Single replacements in a nanobody directed at the 5-lipoxygenase PLAT domain

The starting design was a 125-residue nanobody (VHH) that could not be placed reliably on its target, the PLAT domain of human polyunsaturated fatty acid 5-lipoxygenase. All structures and outcomes described here reflect a computed view of the interface, and none was measured in a laboratory.

Target sequence: PSYTVTVATGSQWFAGTDDYIYLSLVGSAGCSEKHLLDKPFYNDFERGAVDSYDVTVDEELGEIQLVRIEKRKYWLNDDWYLKYITLKTPHGDYIEFPCYRWITGDVEVVLRDGRAK

Starting nanobody sequence: QVQLQESGGGLVQAGGSLRLSCTTSGFTFSIKIISWFRQAPGEEREFVGAIKWSGGSTDYADSVKGRFTISRDNAKNTFYLQMNSLKTEDTAVYYCAAAISKNFDYPLPENFDYWGQGTQVTVSS

Predicted complex (target, then binder):
Amino acid sequence: PSYTVTVATGSQWFAGTDDYIYLSLVGSAGCSEKHLLDKPFYNDFERGAVDSYDVTVDEELGEIQLVRIEKRKYWLNDDWYLKYITLKTPHGDYIEFPCYRWITGDVEVVLRDGRAK
Amino acid sequence: QVQLQESGGGLVQAGGSLRLSCTTSGFTFSIKIISWFRQAPGEEREFVGAIKWSGGSTDYADSVKGRFTISRDNAKNTFYLQMNSLKTEDTAVYYCAAAISKNFDYPLPENFDYWGQGTQVTVSS
Repeated sequence: PSYTVTVATGSQWFAGTDDYIYLSLVGSAGCSEKHLLDKPFYNDFERGAVDSYDVTVDEELGEIQLVRIEKRKYWLNDDWYLKYITLKTPHGDYIEFPCYRWITGDVEVVLRDGRAK
Repeated sequence: QVQLQESGGGLVQAGGSLRLSCTTSGFTFSIKIISWFRQAPGEEREFVGAIKWSGGSTDYADSVKGRFTISRDNAKNTFYLQMNSLKTEDTAVYYCAAAISKNFDYPLPENFDYWGQGTQVTVSS
């Protein structure tokens, strides 16, 4: 199945990053492999950007519960302010994963569905 | 430790161009942002623009977008502010500044850890 992943970068000064950003989806029935979020000939994750990516997963994941984000330095670490990620499921449902914080260094972070407690 | 020295200021006619230089020295490996600020008489220091130490991407204040460009030389110890289409409103002392963190909402003078002495730019009509 194919998911549409939308990534909103903060509007703060220097909120964007040139680092590599990988995403994986964690569902009730399985986890996806890591996917590099990159568009050819495009500056991904610029300040204030809302970037959308199609992520194709070969296996059924069930209900998506978490989004795992990994940031790895390209050259020198370039901190990133991530507002939120939204996911459009193959069935047309939308899920929002809020973050609203700086992602610093080489790190893996897990975002929960905004309705989860 | 970290020292910043501006040069290249002077008198220029409106519509003209001028390039400022900021030479860095000392232990610079902790620096995240090199920025230019300016201060006109009787006013507070105003953010002009900045360049990330990593990757070289830039951001600018709205008042200078499209006219000013920040760049870095290949040796990575000198940063430039290219000012084109200068206006009398651009008259100010220009400062180079460095910050060890870019995790702030808006670039204010208190966010910057190291400062140069300033260089005067005067734009005549």

Residues were numbered sequentially along each chain, without an antibody numbering scheme. Each candidate carried one replacement in the nanobody and was compared with the incumbent, the best design up to that point.

The first candidate, D105E, lengthened an acidic side chain in CDR3 by one methylene group. With the starting placement uncertain, D105 had no assignable partners. The predicted effect was neutral, and the starting design was kept. The nanobody still lacked a defined position, so the result said little about the surroundings of this residue.

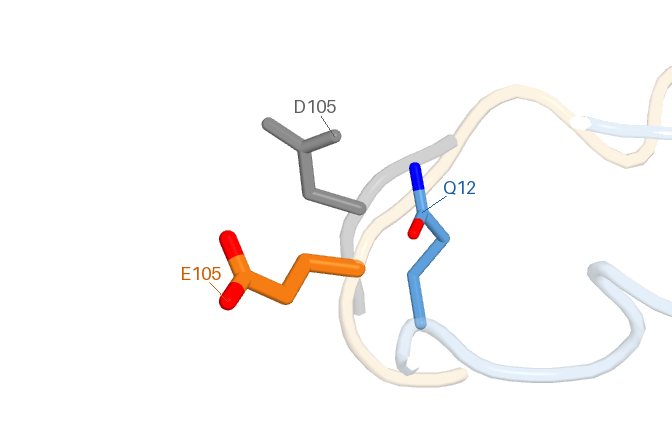
Binder replacement D105E is shown with target Q12, with the old side chain in gray, the new one in orange and the target in blue. Here and below, any dashes link polar atoms that lie close in one sampled model; the discussion ignores those that don't recur across predictions.

W53Y exchanged a CDR2 tryptophan, likewise without known contacts, for tyrosine. This candidate scored slightly above the starting design and became the incumbent. A credible arrangement now emerged, in which binder Y53 lay against target L76. The smaller ring may have been easier to fit beside the leucine while still offering it a nonpolar face.

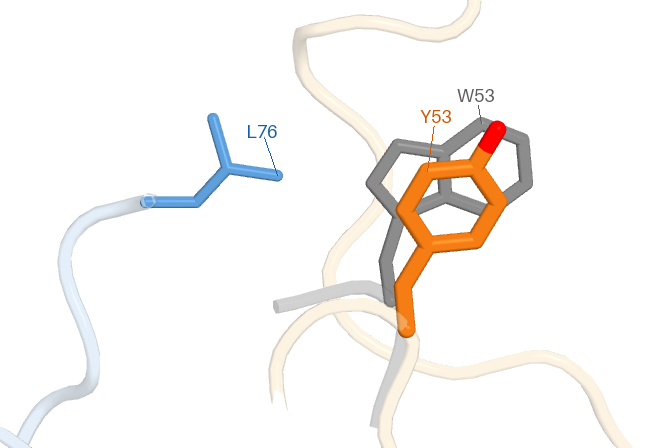
Binder replacement W53Y is shown with target L76.

In CDR3, N103R put a long, positively charged arginine in place of an asparagine that rested against target W102. The replacement was predicted to be tolerated but brought no gain, and it was not carried forward. The complex could no longer be modelled with confidence. Arginine can stack on a tryptophan ring, but nothing established that it did so here.

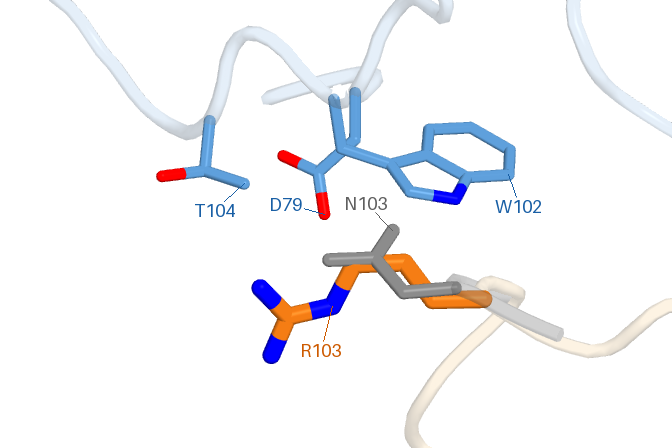
Binder replacement N103R is shown with target D79, W102 and T104.

A50I enlarged a CDR2 alanine whose methyl group touched target F14. The change was computed to be unfavorable and was dropped. No dependable placement remained. Although isoleucine is chemically suited to a phenyl ring, the space beside target F14 may have been too tight for a branched side chain.

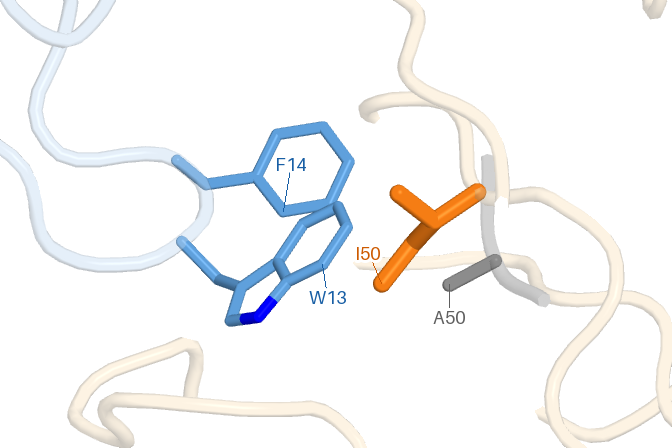
Binder replacement A50I is shown with target W13 and F14.

Binder I33 met the same target phenylalanine from CDR1, and I33W replaced it with a broad indole ring. The candidate scored about level with the incumbent, which was retained. Its position on the target was uncertain, leaving no evidence that the added aromatic surface made a useful contact.

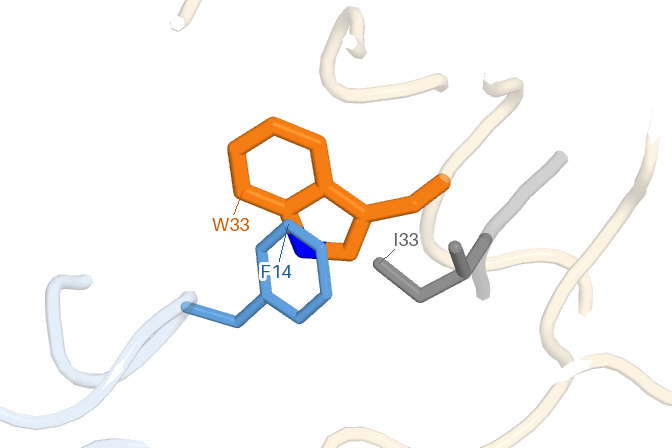
Binder replacement I33W is shown with target F14.

K52R kept the positive charge of a CDR2 lysine that lay against target F14 and D78 and formed salt bridges with target D18 and D78. The predicted effect was strongly positive, making K52R/W53Y the incumbent. R52 preserved both salt bridges and now rested on target G16 and T17. Elsewhere, binder framework residue F47 reached target F14, binder Y53 gained contact with target W75, and binder S54 formed a hydrogen bond to the backbone of that tryptophan, while binder D59 lost contact with target F14. The broad guanidinium group of arginine may have spanned the two carboxylates with better geometry, allowing neighboring residues to settle against the target loops.

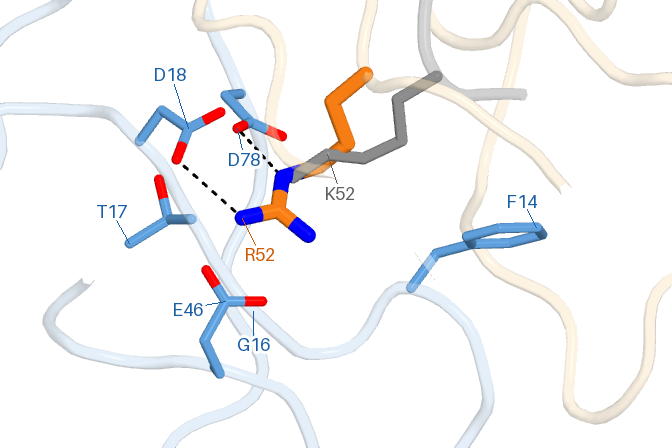
Binder replacement K52R is shown with target F14, G16, T17, D18, E46 and D78.

F104S substituted a small, polar serine for a CDR3 phenylalanine that contacted target F14. It was predicted to be severely damaging, and F104 was kept. The nanobody had no well-defined position afterward. Serine probably could not replace the nonpolar cover that the binder's ring had given to the target's.

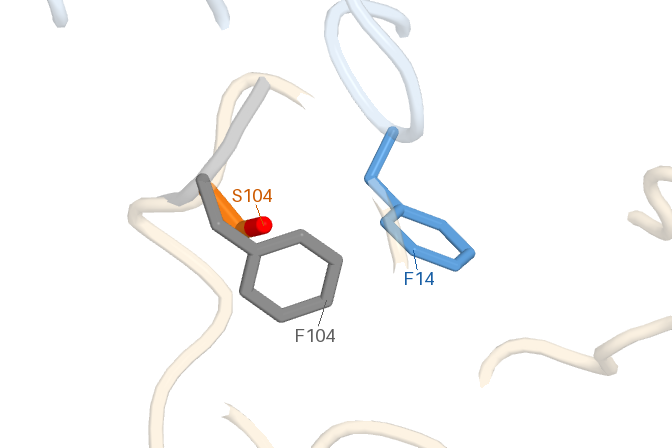
Binder replacement F104S is shown with target F14.

S54N altered a CDR2 serine that sat against target W75 and L76 and hydrogen-bonded to the backbone of both. The candidate scored far below the incumbent and yielded no reliable complex. Asparagine can also form hydrogen bonds, but its amide is larger than a hydroxyl and presumably did not suit so close an approach to the target main chain.

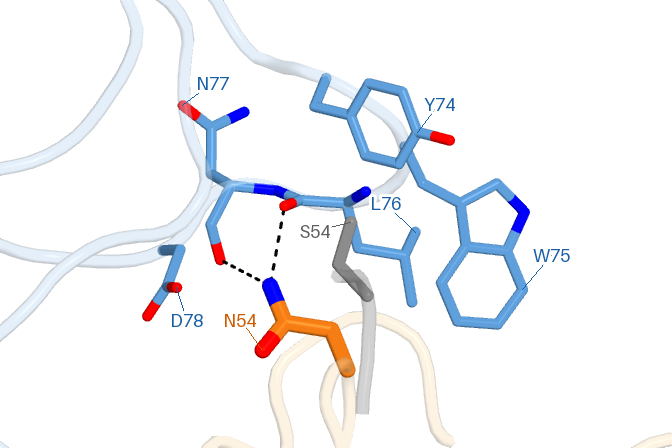
Binder replacement S54N is shown with target Y74, W75, L76, N77 and D78.

In CDR1, F29I traded an aromatic side chain touching target L76 for a branched aliphatic one. The replacement was expected to reduce affinity and was not adopted. I29 still touched target L76, so the contacts did not explain the decline. The flat, longer phenylalanine may simply have covered this patch more fully.

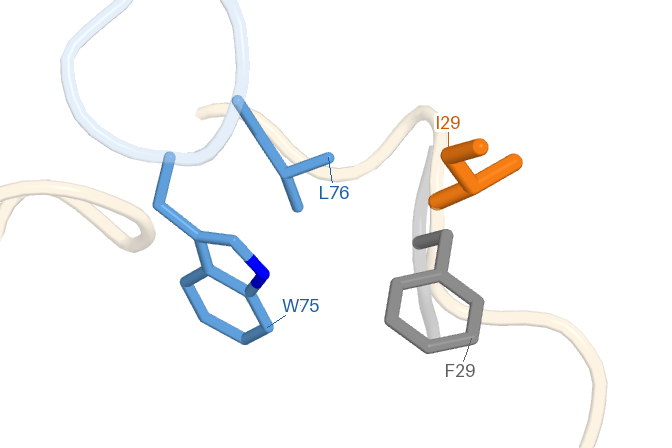
Binder replacement F29I is shown with target W75 and L76.

Y53W restored the original tryptophan, now next to binder R52, at a position where tyrosine contacted both target W75 and L76. The reversion was computed to be highly unfavorable, and tyrosine stayed. W53 kept the contact with target W75 but not L76. Binder F29 also lost target L76, and binder S54 lost both its packing and its hydrogen bond with target W75, although binder R52 gained a hydrogen bond to the backbone of target G16. The larger ring appeared to disturb its neighbors. This penalty was much greater than the earlier benefit of tyrosine, suggesting that the position mattered more once the surrounding interface had formed.

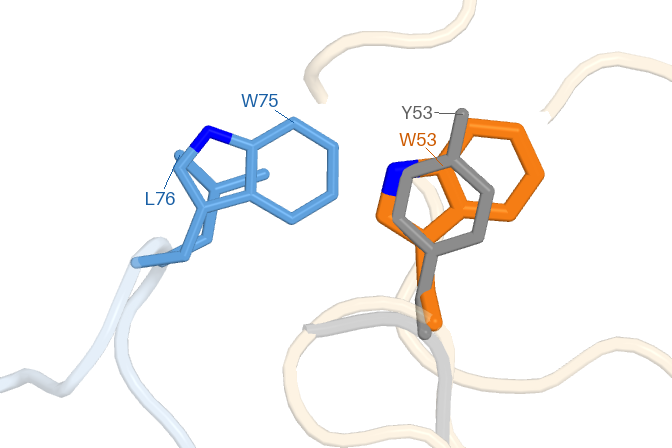
Binder replacement Y53W is shown with target W75 and L76.

K102Y placed tyrosine at an extensively connected CDR3 position. The lysine there hydrogen-bonded to the backbones of target F14, G16 and D79, lay along target F14, D78 and D79, and formed a salt bridge with target D78. The predicted effect was strongly negative, and the candidate could not be positioned with confidence. A neutral, rigid phenol was probably unable to stand in for an ammonium group that served several acceptors and balanced a nearby charge.

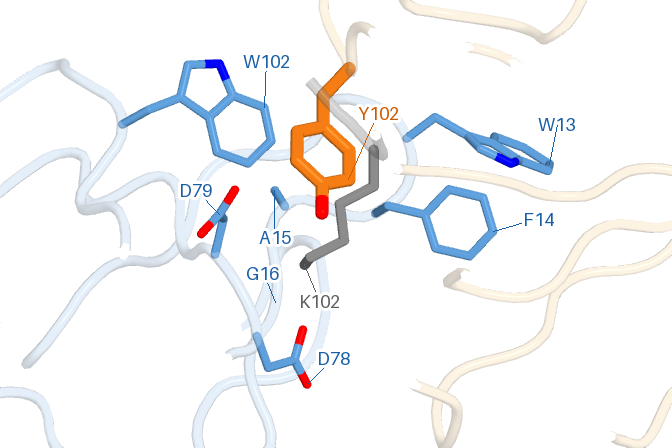
Binder replacement K102Y is shown with target W13, F14, A15, G16, D78, D79 and W102.

D105Y introduced an aromatic ring at the CDR3 aspartate, whose backbone in this incumbent was hydrogen-bonded to that of target W13. The candidate scored far lower, and D105 was retained. No trustworthy arrangement was obtained. Because the original bond involved only main-chain atoms, the effect may have been indirect, with added bulk or lost charge altering the shape of the loop.

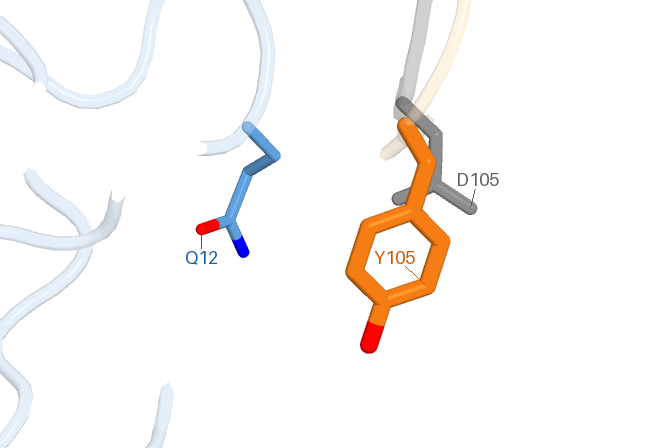
Binder replacement D105Y is shown with target Q12.

With K102I, isoleucine replaced the lysine that linked the target backbone at F14, G16 and D79 and paired with target D78. A large reduction in affinity was expected, and the incumbent stood. The placement again became uncertain. Isoleucine offered hydrocarbon surface without a charge or side-chain donor, which suggested that nonpolar contact alone was insufficient here.

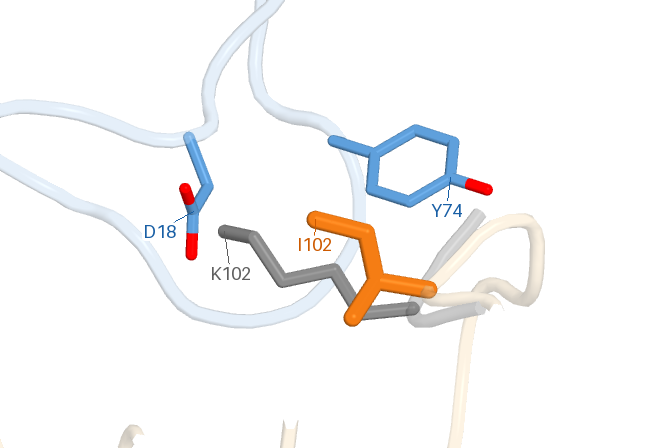
Binder replacement K102I is shown with target D18 and Y74, with the old binder laid onto the new pose.

D105A cut the CDR3 aspartate back to a methyl group at the site of the main-chain hydrogen bond to target W13. This was predicted to be damaging, though less so than tyrosine, and was set aside. A105 only grazed target Q12 and W13 and no longer made the bond, while binder R52 gained packing against target D78. Since both a small and a large neutral residue fared worse, the aspartate may have helped hold the loop backbone in position. The earlier neutral result with glutamate was compatible with this, but came from a design with no defined interface.

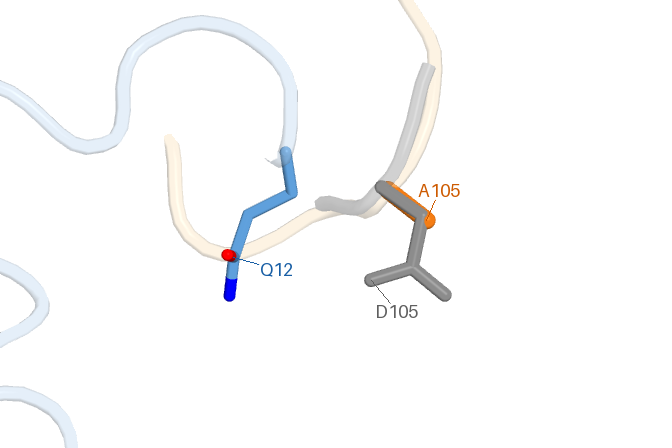
Binder replacement D105A is shown with target Q12.

I33W was then tried in the K52R/W53Y incumbent, where the CDR1 isoleucine still touched target F14. This time it was computed to be strongly unfavorable, and no convincing complex resulted. The indole probably crowded the binder residues gathered around that phenylalanine. Its earlier tolerance may have meant only that the previous incumbent had less of an interface to lose.

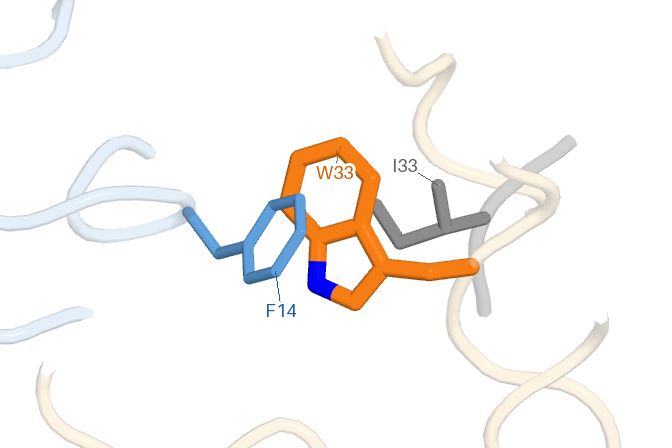
Binder replacement I33W is shown with target F14.

K102V put a short, branched valine in place of the CDR3 lysine that supplied hydrogen bonds to the target backbone and a salt bridge to target D78. The candidate scored far below the incumbent, with its orientation on the target unresolved. Tyrosine, isoleucine and valine differed in size but fared alike, pointing to the loss of lysine's charged tip and flexible reach as the common cause.

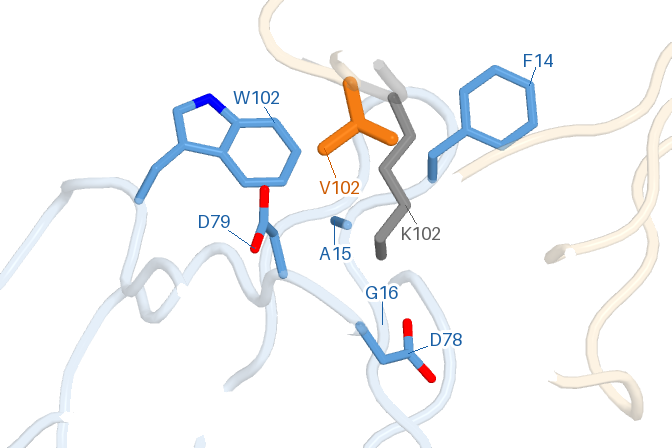
Binder replacement K102V is shown with target F14, A15, G16, D78, D79 and W102.

D59Q exchanged a CDR2 aspartate, which touched target W13 and formed a salt bridge with target R47, for a longer, neutral glutamine. The replacement was predicted to be advantageous and was carried forward. Q59 gave up the salt bridge, but hydrogen-bonded to the backbone of target W13 and lay against both target W13 and F14. Its extra reach and its amide donor, which aspartate lacks, apparently outweighed the lost charge pair.

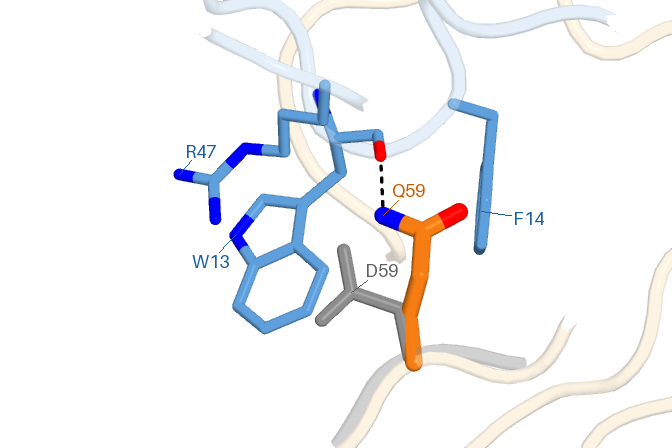
Binder replacement D59Q is shown with target W13, F14 and R47.

The best design overall was K52R/W53Y/D59Q, with all three replacements in CDR2. It scored far above the starting design, and its interface was predicted with moderate confidence.

Final nanobody sequence: QVQLQESGGGLVQAGGSLRLSCTTSGFTFSIKIISWFRQAPGEEREFVGAIRYSGGSTQYADSVKGRFTISRDNAKNTFYLQMNSLKTEDTAVYYCAAAISKNFDYPLPENFDYWGQGTQVTVSS

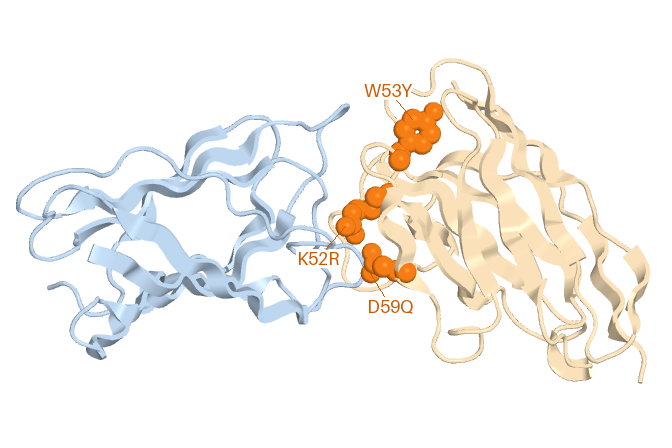
The whole final complex is shown with the target in pale blue, the binder in pale orange and the side chains from K52R/W53Y/D59Q as orange spheres.

Taken together, the predictions favored a binder that fitted closely around two nonpolar patches in the target's loops and brought positive charge to the nearby acidic residues. At the first patch, target F14 was surrounded by binder I33, F47, A50, Q59, F104 and P107, and target W13 met binder F47, Q59, Y106 and P107. The preferred side chains were a small one at binder position 50, a medium aliphatic one at 33, an aromatic ring at 104 and an amide able to reach the target backbone at 59. Aspartate was favored at 105, possibly for supporting a main-chain hydrogen bond. At the second patch, target W75 and L76, the predictions preferred phenylalanine at binder position 29, tyrosine at 53 and the compact hydroxyl of serine at 54.

Among the charged contacts, they favored arginine at binder position 52, which in the final model paired with target D18, E46 and D78, and lysine at 102, which combined a salt bridge to target D78 with hydrogen bonds to the target backbone. Binder S57 also hydrogen-bonded to target D18, N43 and E46, but was never varied. The binder changes to avoid, according to these predictions, were added bulk at 33, 50, 53 or 54, loss of the ring at 29 or 104, and uncharged replacements at 102 or 105.